The starting design was a 64-residue minibinder of three helices, modelled against a bacterial PPOX class F420-dependent oxidoreductase of the TIGR03667 family.

Target sequence: MSGQYRGVSRLDPGDPMAKSVSERLTSEHVAWLTTVSATGTPQTSPIWFLWNGKDILIYSLESARTRNIRSNPRVSFNFDGNGSGGDIVVIEGDASISDVSPTDEERLLYLEKYKPTMDSYGWTIDDFSKKYKVPVRIAPTKFRYW

Starting binder sequence: SKSPAAQLIDYIYDVFEEAKREARSREDQEVVDNLEFLLDLVLADMAGGNVDVEAFRRANRAIV

Folding the sequences together gives this model.
Amino acid sequence: MSGQYRGVSRLDPGDPMAKSVSERLTSEHVAWLTTVSATGTPQTSPIWFLWNGKDILIYSLESARTRNIRSNPRVSFNFDGNGSGGDIVVIEGDASISDVSPTDEERLLYLEKYKPTMDSYGWTIDDFSKKYKVPVRIAPTKFRYW
Amino acid sequence: SKSPAAQLIDYIYDVFEEAKREARSREDQEVVDNLEFLLDLVLADMAGGNVDVEAFRRANRAIV
């Protein structure tokens, strides 16, 4: 039997289930992000991301995703479950695009997370950075997990 | 050196940027949105180590 459902505004470091969620946020390479257009249409796609212990950093294409976020900051972020209704993590948040660049430390951690993948395909950090130019920050407002 | 998958991302990105620049209609914008999603898919498949360039090209002939 899976653990009890949690619906919380922040992850309690004293809760083993919240620790497991934090570990997935650190280790998982792909998540699904849902953004909502100005007319209310949800659009979901997979993304790369960095969890810094407080919020989520994404480097995005300048695209429908960034247009949606600029008009509606409400987003949903989720991992794959186990295929049978377990291992569920869903995060509701406020997404923003600001003029303030990510810190050098955050950028380094993001790149360290994905550099092995990029290296295996011969896709350089510069190749990535020339395309995925828009930093997006997601501030979680609700964590739902079990 | 760049793998076929990395070359595919670079190519799709160039097509995506040109399509954005040239889009005039709702139909044009649907093409742009589809190219964005394809880029997202390839990025996700790279992280999983599963990119099959030939299968991808067959499934997405409008790009090749």
């Amino acid at each position: 039997m899976s653990g009890q459902y949690r619906g919380v505004s922040r992850l309690d470091p004293g809760d083993p289930m919240a620790k497991s969620v934090s570990e997935r946020l650190t280790s998982e390479h792909v998540a699904w992000l849902t953004t909502v257009s100005a007319t209310g249409t949800p659009q979901t796609s997979p993304i790369w991301f960095l969890w810094n212990g407080k919020d989520i950093l994404i480097y995005s294409l300048e695209s429908a995703r960034t247009r949606n976020i600029r008009s509606n900051p409400r987003v949903s972020f989720n991992f794959d479950g186990n295929g049978s209704g377990g291992d569920i993590v869903v995060i509701e948040g406020d997404a923003s695009i600001s003029d303030v660049s990510p810190t050098d430390e955050e950028r380094l951690l993001y790149l360290e997370k994905y550099k092995p993948t990029m290296d295996s395909y011969g896709w350089t950090i510069d190749d990535f950075s020339k395309k995925y130019k828009v930093p997006v920050r997601i501030a979680p407002t609700k964590f739902r997990y079990w | 050196s760049k793998s076929p998958a990395a070359q595919l991302i670079d190519y799709i990105y160039d097509v995506f940027e040109e399509a954005k620049r040239e889009a005039r209609s709702r139909e044009d914008q649907e093409v742009v949105d589809n190219l964005e999603f394809l880029l997202d898919l390839v990025l996700a498949d790279m992280a999983g180590g599963n990119v099959d360039v030939e299968a991808f090209r067959r499934a997405n002939r409008a790009i090749v």

All structures and binding effects here were computed, not measured, and may be mistaken.

The binder lay with its first two helices against the target. At one end, binder S3, A5, A6, I9, M46 and V51 gathered around the target's aromatic pair Y121 and W123, while binder L43 reached target W48, W123 and Y132. Binder Y13, F16 and L39 surrounded target L61. Acidic side chains supplied much of the polar recognition: binder D10, D33 and D40 formed salt bridges with target K131, R67 and R65, respectively, and binder E36 hydrogen-bonded to target S63 and the backbone of A64 and R65. Each step applied one or more swaps to the parent, meaning the best binder up to that point.

The first step, S3D/F37L/L43A, reduced predicted binding. Alanine at binder position 43 still touched target W48 but fell short of W123 and Y132. Binder D3 lacked a hydrogen bond that serine had made to the backbone of target Y121, while L37 rested on target S45 as the phenylalanine had. An underfilled aromatic pocket was a plausible cause, although the swaps were not tested separately.

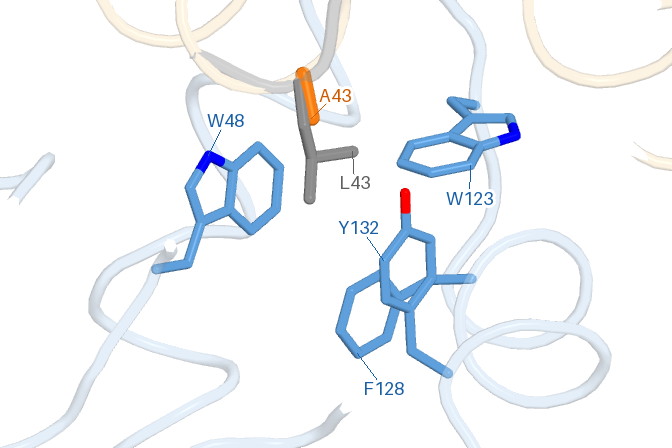
L43A beside target W48, W123, F128 and Y132, with the old side chain in gray, the new one in orange and target residues in blue. The close-ups each come from a single predicted structure, whose polar contacts are dashed; the text goes by what most predictions agree on, which may be fewer bonds.

A5S was predicted to be neutral and was not kept. Serine lay against target Y121 just as alanine had, and its hydroxyl found no hydrogen-bonding partner on the target. Either small side chain appeared adequate at this spot near the start of helix 1.

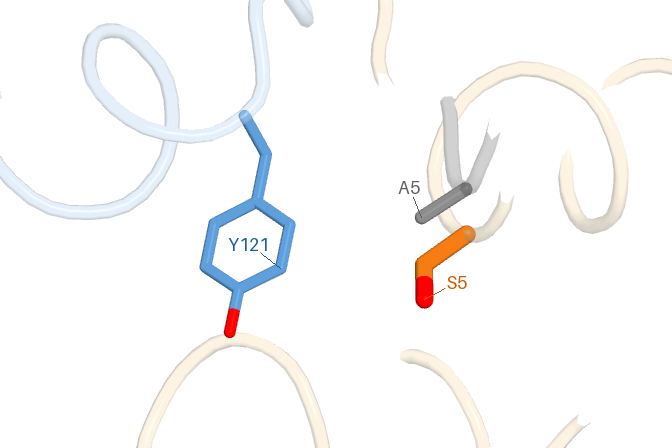
A5S next to target Y121.

A6V was expected to enhance affinity, and the variant became the parent. Alanine at this helix 1 position had touched target W123, whereas valine met both W123 and Y121. Its extra methyl groups probably covered the aromatic pair more fully. Elsewhere, binder D10 lost its hydrogen bond to target W123, binder I9 reached target K131, and binder E36 gained a salt bridge with target R65.

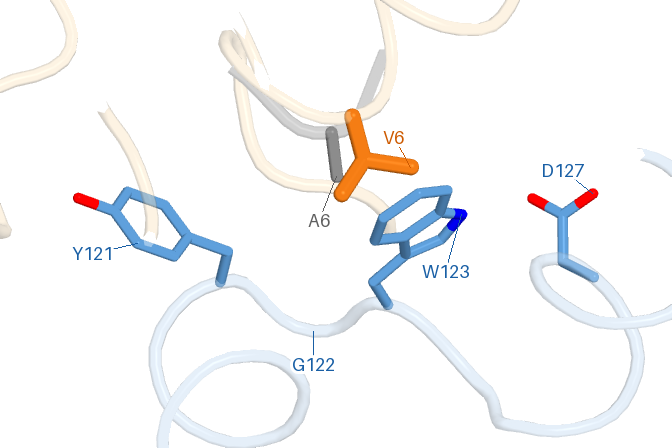
A6V with target Y121, G122, W123 and D127.

With Q29D, in helix 2, predicted binding was essentially unchanged, and the parent stayed. The glutamine had only grazed target R67. A carboxylate can pair with arginine, but the shorter aspartate made no lasting contact with the target, presumably for lack of reach.

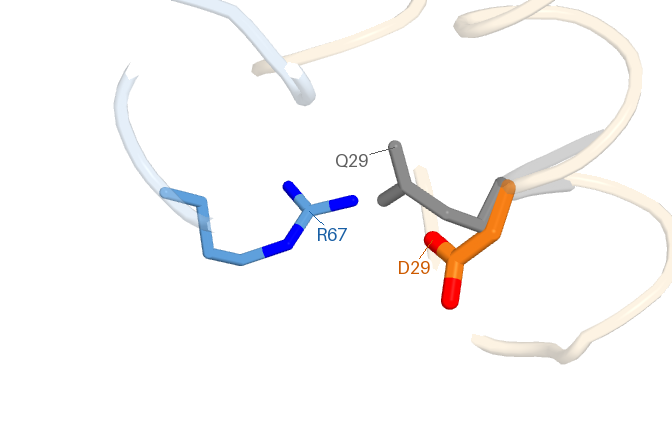
Q29D and target R67.

The combination K20R/L39I/D40N was computed to be unfavorable. Binder R20 preserved the hydrogen bond to the backbone of target E62, and I39 kept target L61 while also touching Y132. The larger change came at binder position 40, where aspartate had hydrogen-bonded to target S45, rested on P46 and paired with R65. Neutral asparagine gave all of this up for a hydrogen bond to target Y132, and binder E36 also lost its bridge to R65. Poorer charge pairing was a likely contributor, though its share could not be isolated.

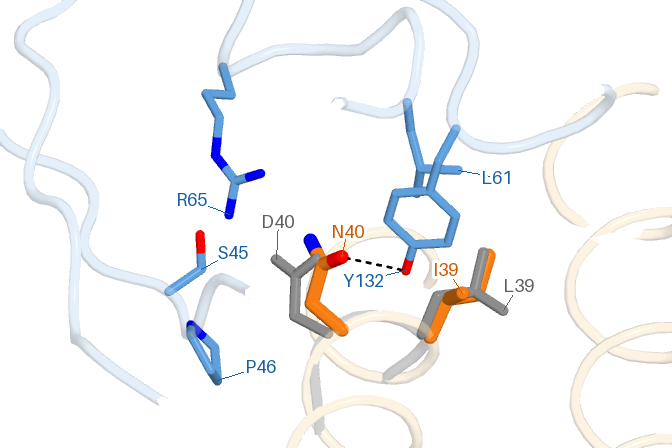
D40N and L39I with target S45, P46, L61, R65 and Y132.

K2I/E36R/L43H was predicted to be strongly deleterious. The variant could not be placed reliably on the target, so only the parent's contacts offered clues. Arginine replaced a binder carboxylate that had accepted backbone hydrogen bonds and paired with target R65, which would set like charges together. Histidine brought polarity to the pocket of target W48, W123 and Y132, and isoleucine removed a positive charge near target D127. Any of these could have contributed.

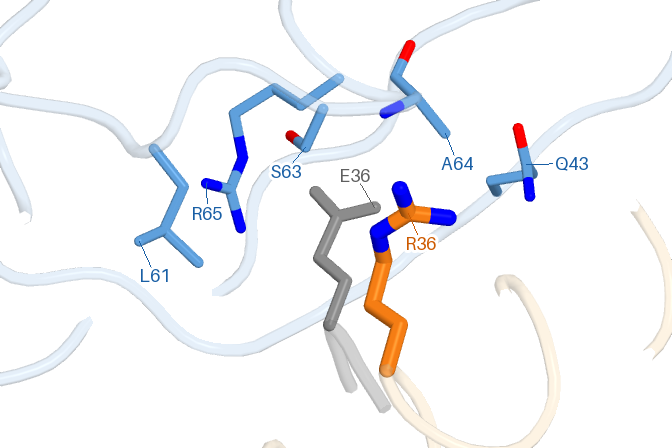
E36R, with the variant laid onto the parent's pose, near target Q43, L61, S63, A64 and R65.

Predicted binding was also sharply reduced by I9M/Y13Q/D40T, for which no dependable complex emerged. In the parent, I9 and Y13 of helix 1 had leaned on target W123 and L61, respectively, and both on K131. The swaps exchanged a branched side chain for a flexible one, removed an aromatic ring and took away the charge facing target R65. Packing and electrostatics may have suffered together.

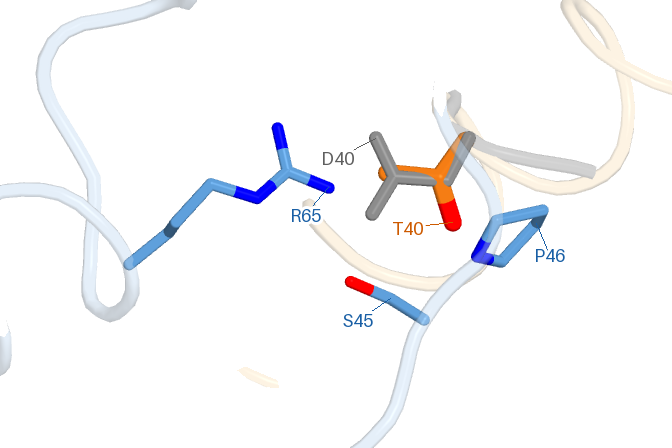
D40T with target S45, P46 and R65.

F56Y improved predicted binding and was carried forward. The position lay in helix 3, where neither phenylalanine nor tyrosine made sustained contact with the target. Binder E36 gained a contact with target A64 and lost its salt bridge with R65, but these changes did not explain the gain.

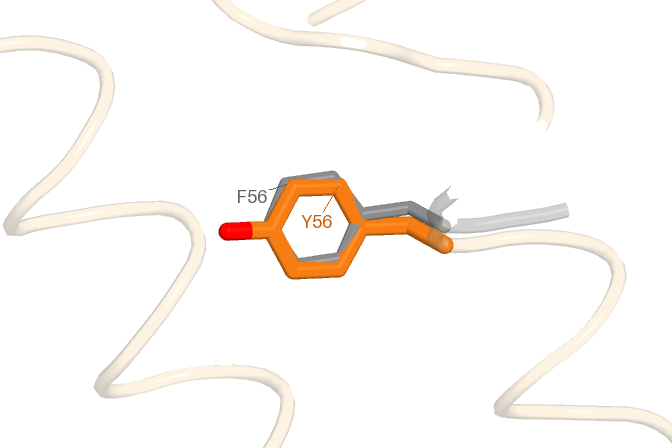
F56Y, with no target residue near enough to be drawn.

D10E/K20E/E36M was expected to reduce affinity greatly. The binder shifted on the target, and E10, despite retaining its charge, did not reproduce the salt bridge from D10 to target K131. Binder E20 paired with target R67 in place of lysine's hydrogen bond to the target E62 backbone, while binder D33 lost its own bridge to R67. Methionine at position 36 kept none of the hydrogen bonds to target S63, A64 and R65. The new ion pair seemed a poor substitute for the original polar network.

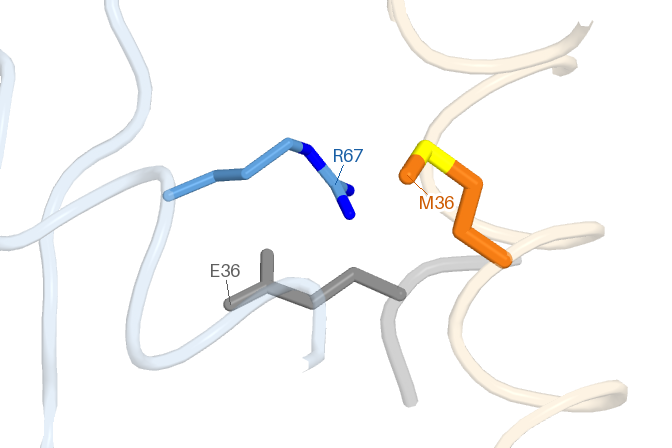
E36M and target R67, with the parent laid onto the new pose.

The loop swap G49I was computed to be unfavorable. Isoleucine, like glycine, only brushed target Y121, while binder V51 lost contact with that ring and binder K2 lost its salt bridge to target D127. Glycine permits backbone angles that a β-branched residue resists, so strain in the loop was one possible reason.

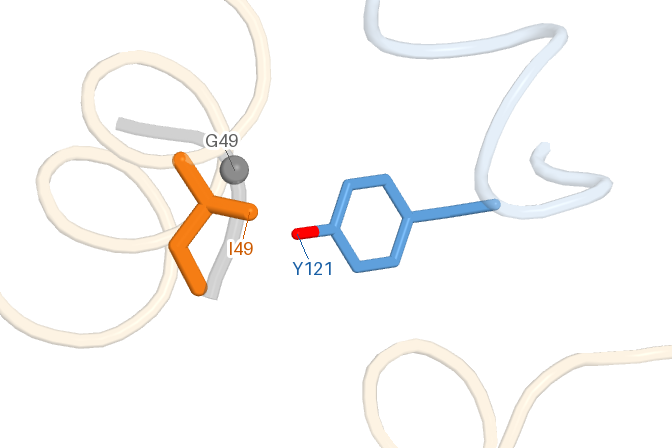
G49I beside target Y121.

L39K, in helix 2, produced a large drop in predicted binding. Lysine still touched target L61, as leucine had, and even added a hydrogen bond to target Y132. That bond probably could not repay the cost of drawing a charge out of water into a largely nonpolar site, on a face already bearing target R65 and K131. Binder I9 also lost contact with K131, and binder D33 its bridge to target R67.

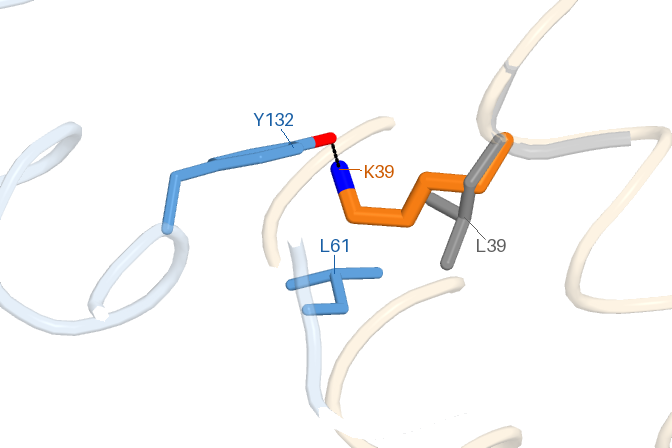
L39K with target L61 and Y132.

L41I/M46L/A47E was predicted to be highly deleterious and left the binding mode uncertain. In the parent's helix 2, L41 had rested on target P46, M46 had spanned target Y121 and W123, and A47 had lightly met target H29, V30, W48 and T117. Glutamate may have been too large and too polar for that last site, or leucine may have lacked methionine's reach. The step could not distinguish these possibilities.

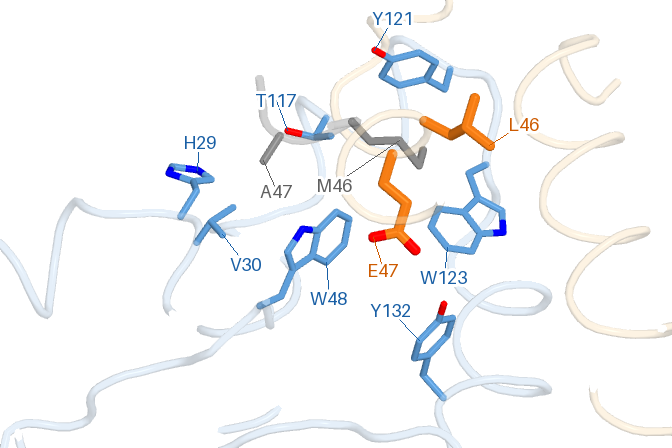
M46L and A47E, with the variant laid onto the parent's pose, among target H29, V30, W48, T117, Y121, W123 and Y132.

L41S/V42M/N60L was computed to be favorable, and all three swaps passed into the parent. Serine at binder position 41 only skimmed target P46, where leucine had made firmer contact. Positions 42 in helix 2 and 60 in helix 3 had no persistent target partner before or after. The contacts therefore gave no explanation, though better packing within the binder was conceivable.

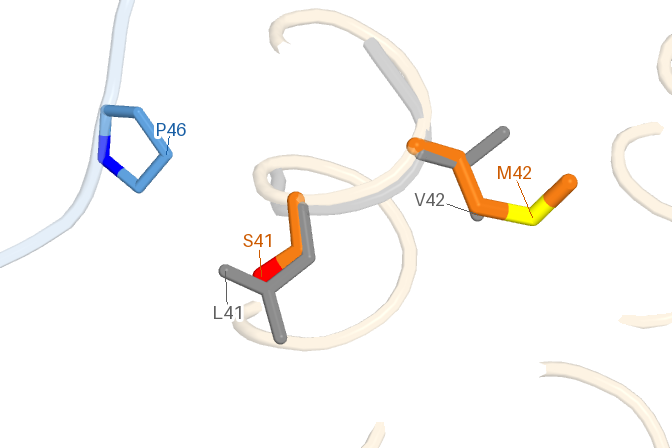
L41S and V42M with target P46.

For S3M/D40I/M46Y, predicted binding was greatly reduced, and no trustworthy placement was found. Isoleucine could supply neither the hydrogen bond to target S45 nor the salt bridge to target R65 that binder D40 had made. The other swaps removed the hydroxyl of binder S3 and put bulkier groups beside target Y121. Lost polar bonds and crowding were both reasonable suspects.

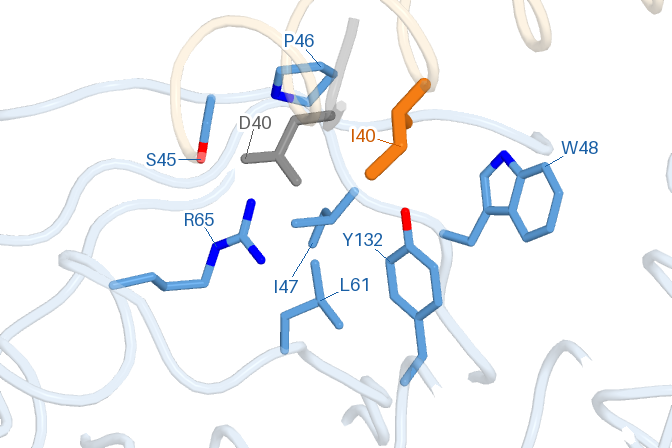
D40I with target S45, P46, I47, W48, L61, R65 and Y132.

V6F was expected to reduce affinity. Phenylalanine kept contact with target W123 but lay toward G122 and D127, leaving Y121, which valine had touched. The salt bridge between binder K2 and target D127 also disappeared. Taken with the earlier alanine, this suggested a size optimum, with valine large enough to cover both target rings yet small enough to fit against them.

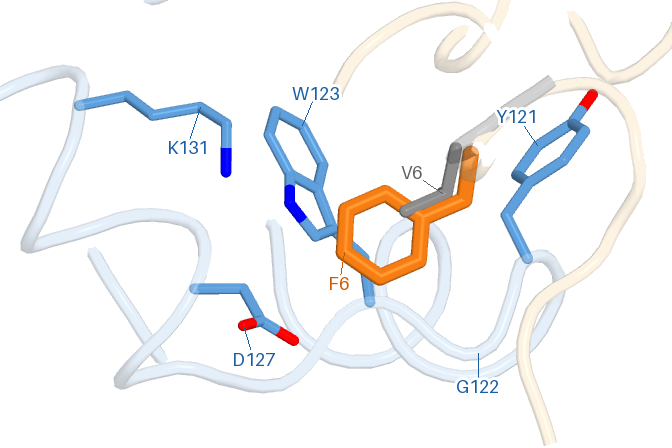
V6F among target Y121, G122, W123, D127 and K131.

S41A left predicted binding about the same, so serine was retained. Both side chains made only glancing contact with target P46, which suggested that the hydroxyl contributed little at this edge of the interface.

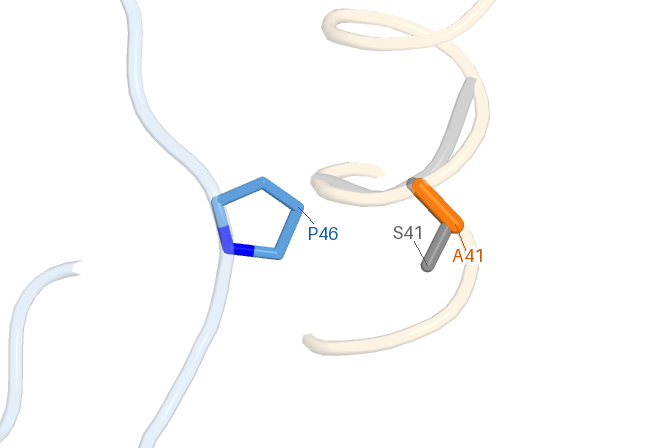
S41A next to target P46.

M46N was predicted to be deleterious. Methionine had stretched from helix 2 across target Y121 and W123, whereas asparagine held no stable contact. Binder S3 also lost its packing and its backbone-to-backbone hydrogen bond with target Y121. New interactions arose from binder D40, M42 and L43 to target Y132, Y121 and F128, respectively, but apparently did not make up for the loss of a long, pliable, nonpolar side chain on the aromatic pair.

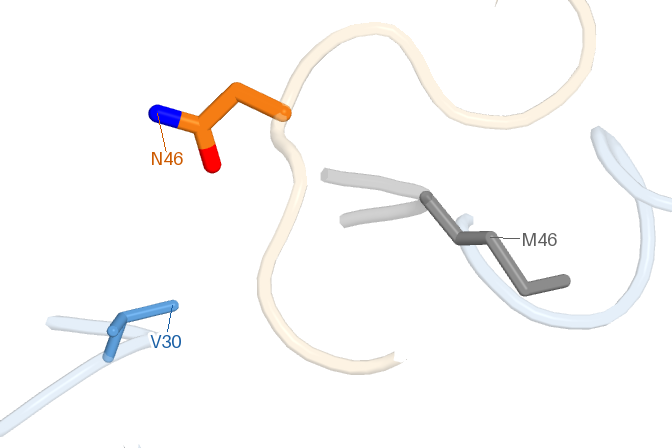
M46N and target V30, with the parent laid onto the new pose.

The best design overall carried A6V/L41S/V42M/F56Y/N60L. Its predicted binding was greatly improved over the start, and its interface was modelled with confidence.

Final binder sequence: SKSPAVQLIDYIYDVFEEAKREARSREDQEVVDNLEFLLDSMLADMAGGNVDVEAYRRALRAIV

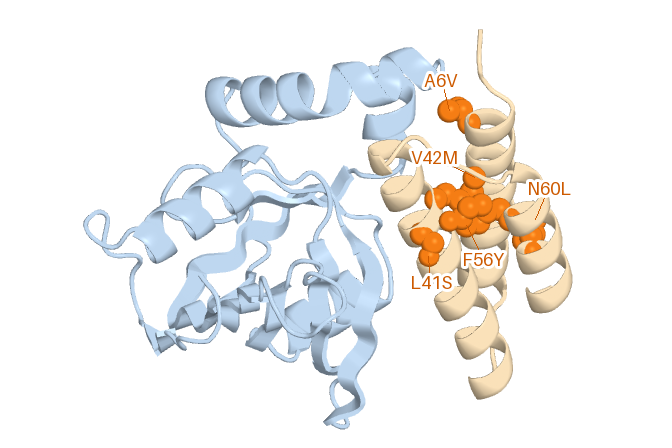
The whole final complex, with the target in pale blue, the binder in pale orange and the side chains that differ from the start as orange spheres.

The predictions favored a binder that covered this target's nonpolar patches with side chains of matching size. Target Y121 and W123 were better served by valine at binder position 6 than by alanine or phenylalanine, and by methionine at 46 than by asparagine. Beside target L61, leucine at 39 was strongly preferred to lysine, and the loop did better with glycine at 49 than with isoleucine. Single swaps supported each of these preferences. Binder L43, against target W48, W123 and Y132, also appeared important, as did binder I9 and Y13, but only on the evidence of combined swaps.

On the polar side, the favored designs kept binder D10, D33 and D40 opposite target K131, R67 and R65, and binder E36 against target S63 and the adjoining backbone. Every variant that replaced E36 or D40 had lower predicted binding, always in company with other swaps. Binder positions 5, 29 and 41 tolerated modest changes, and some gains came with swaps away from the interface for reasons that remained unclear. The predictions thus favored preserving the acidic network and a snug nonpolar core, while avoiding positive charge beside target L61 and R65 and short polar or oversized side chains against the target's aromatic pair.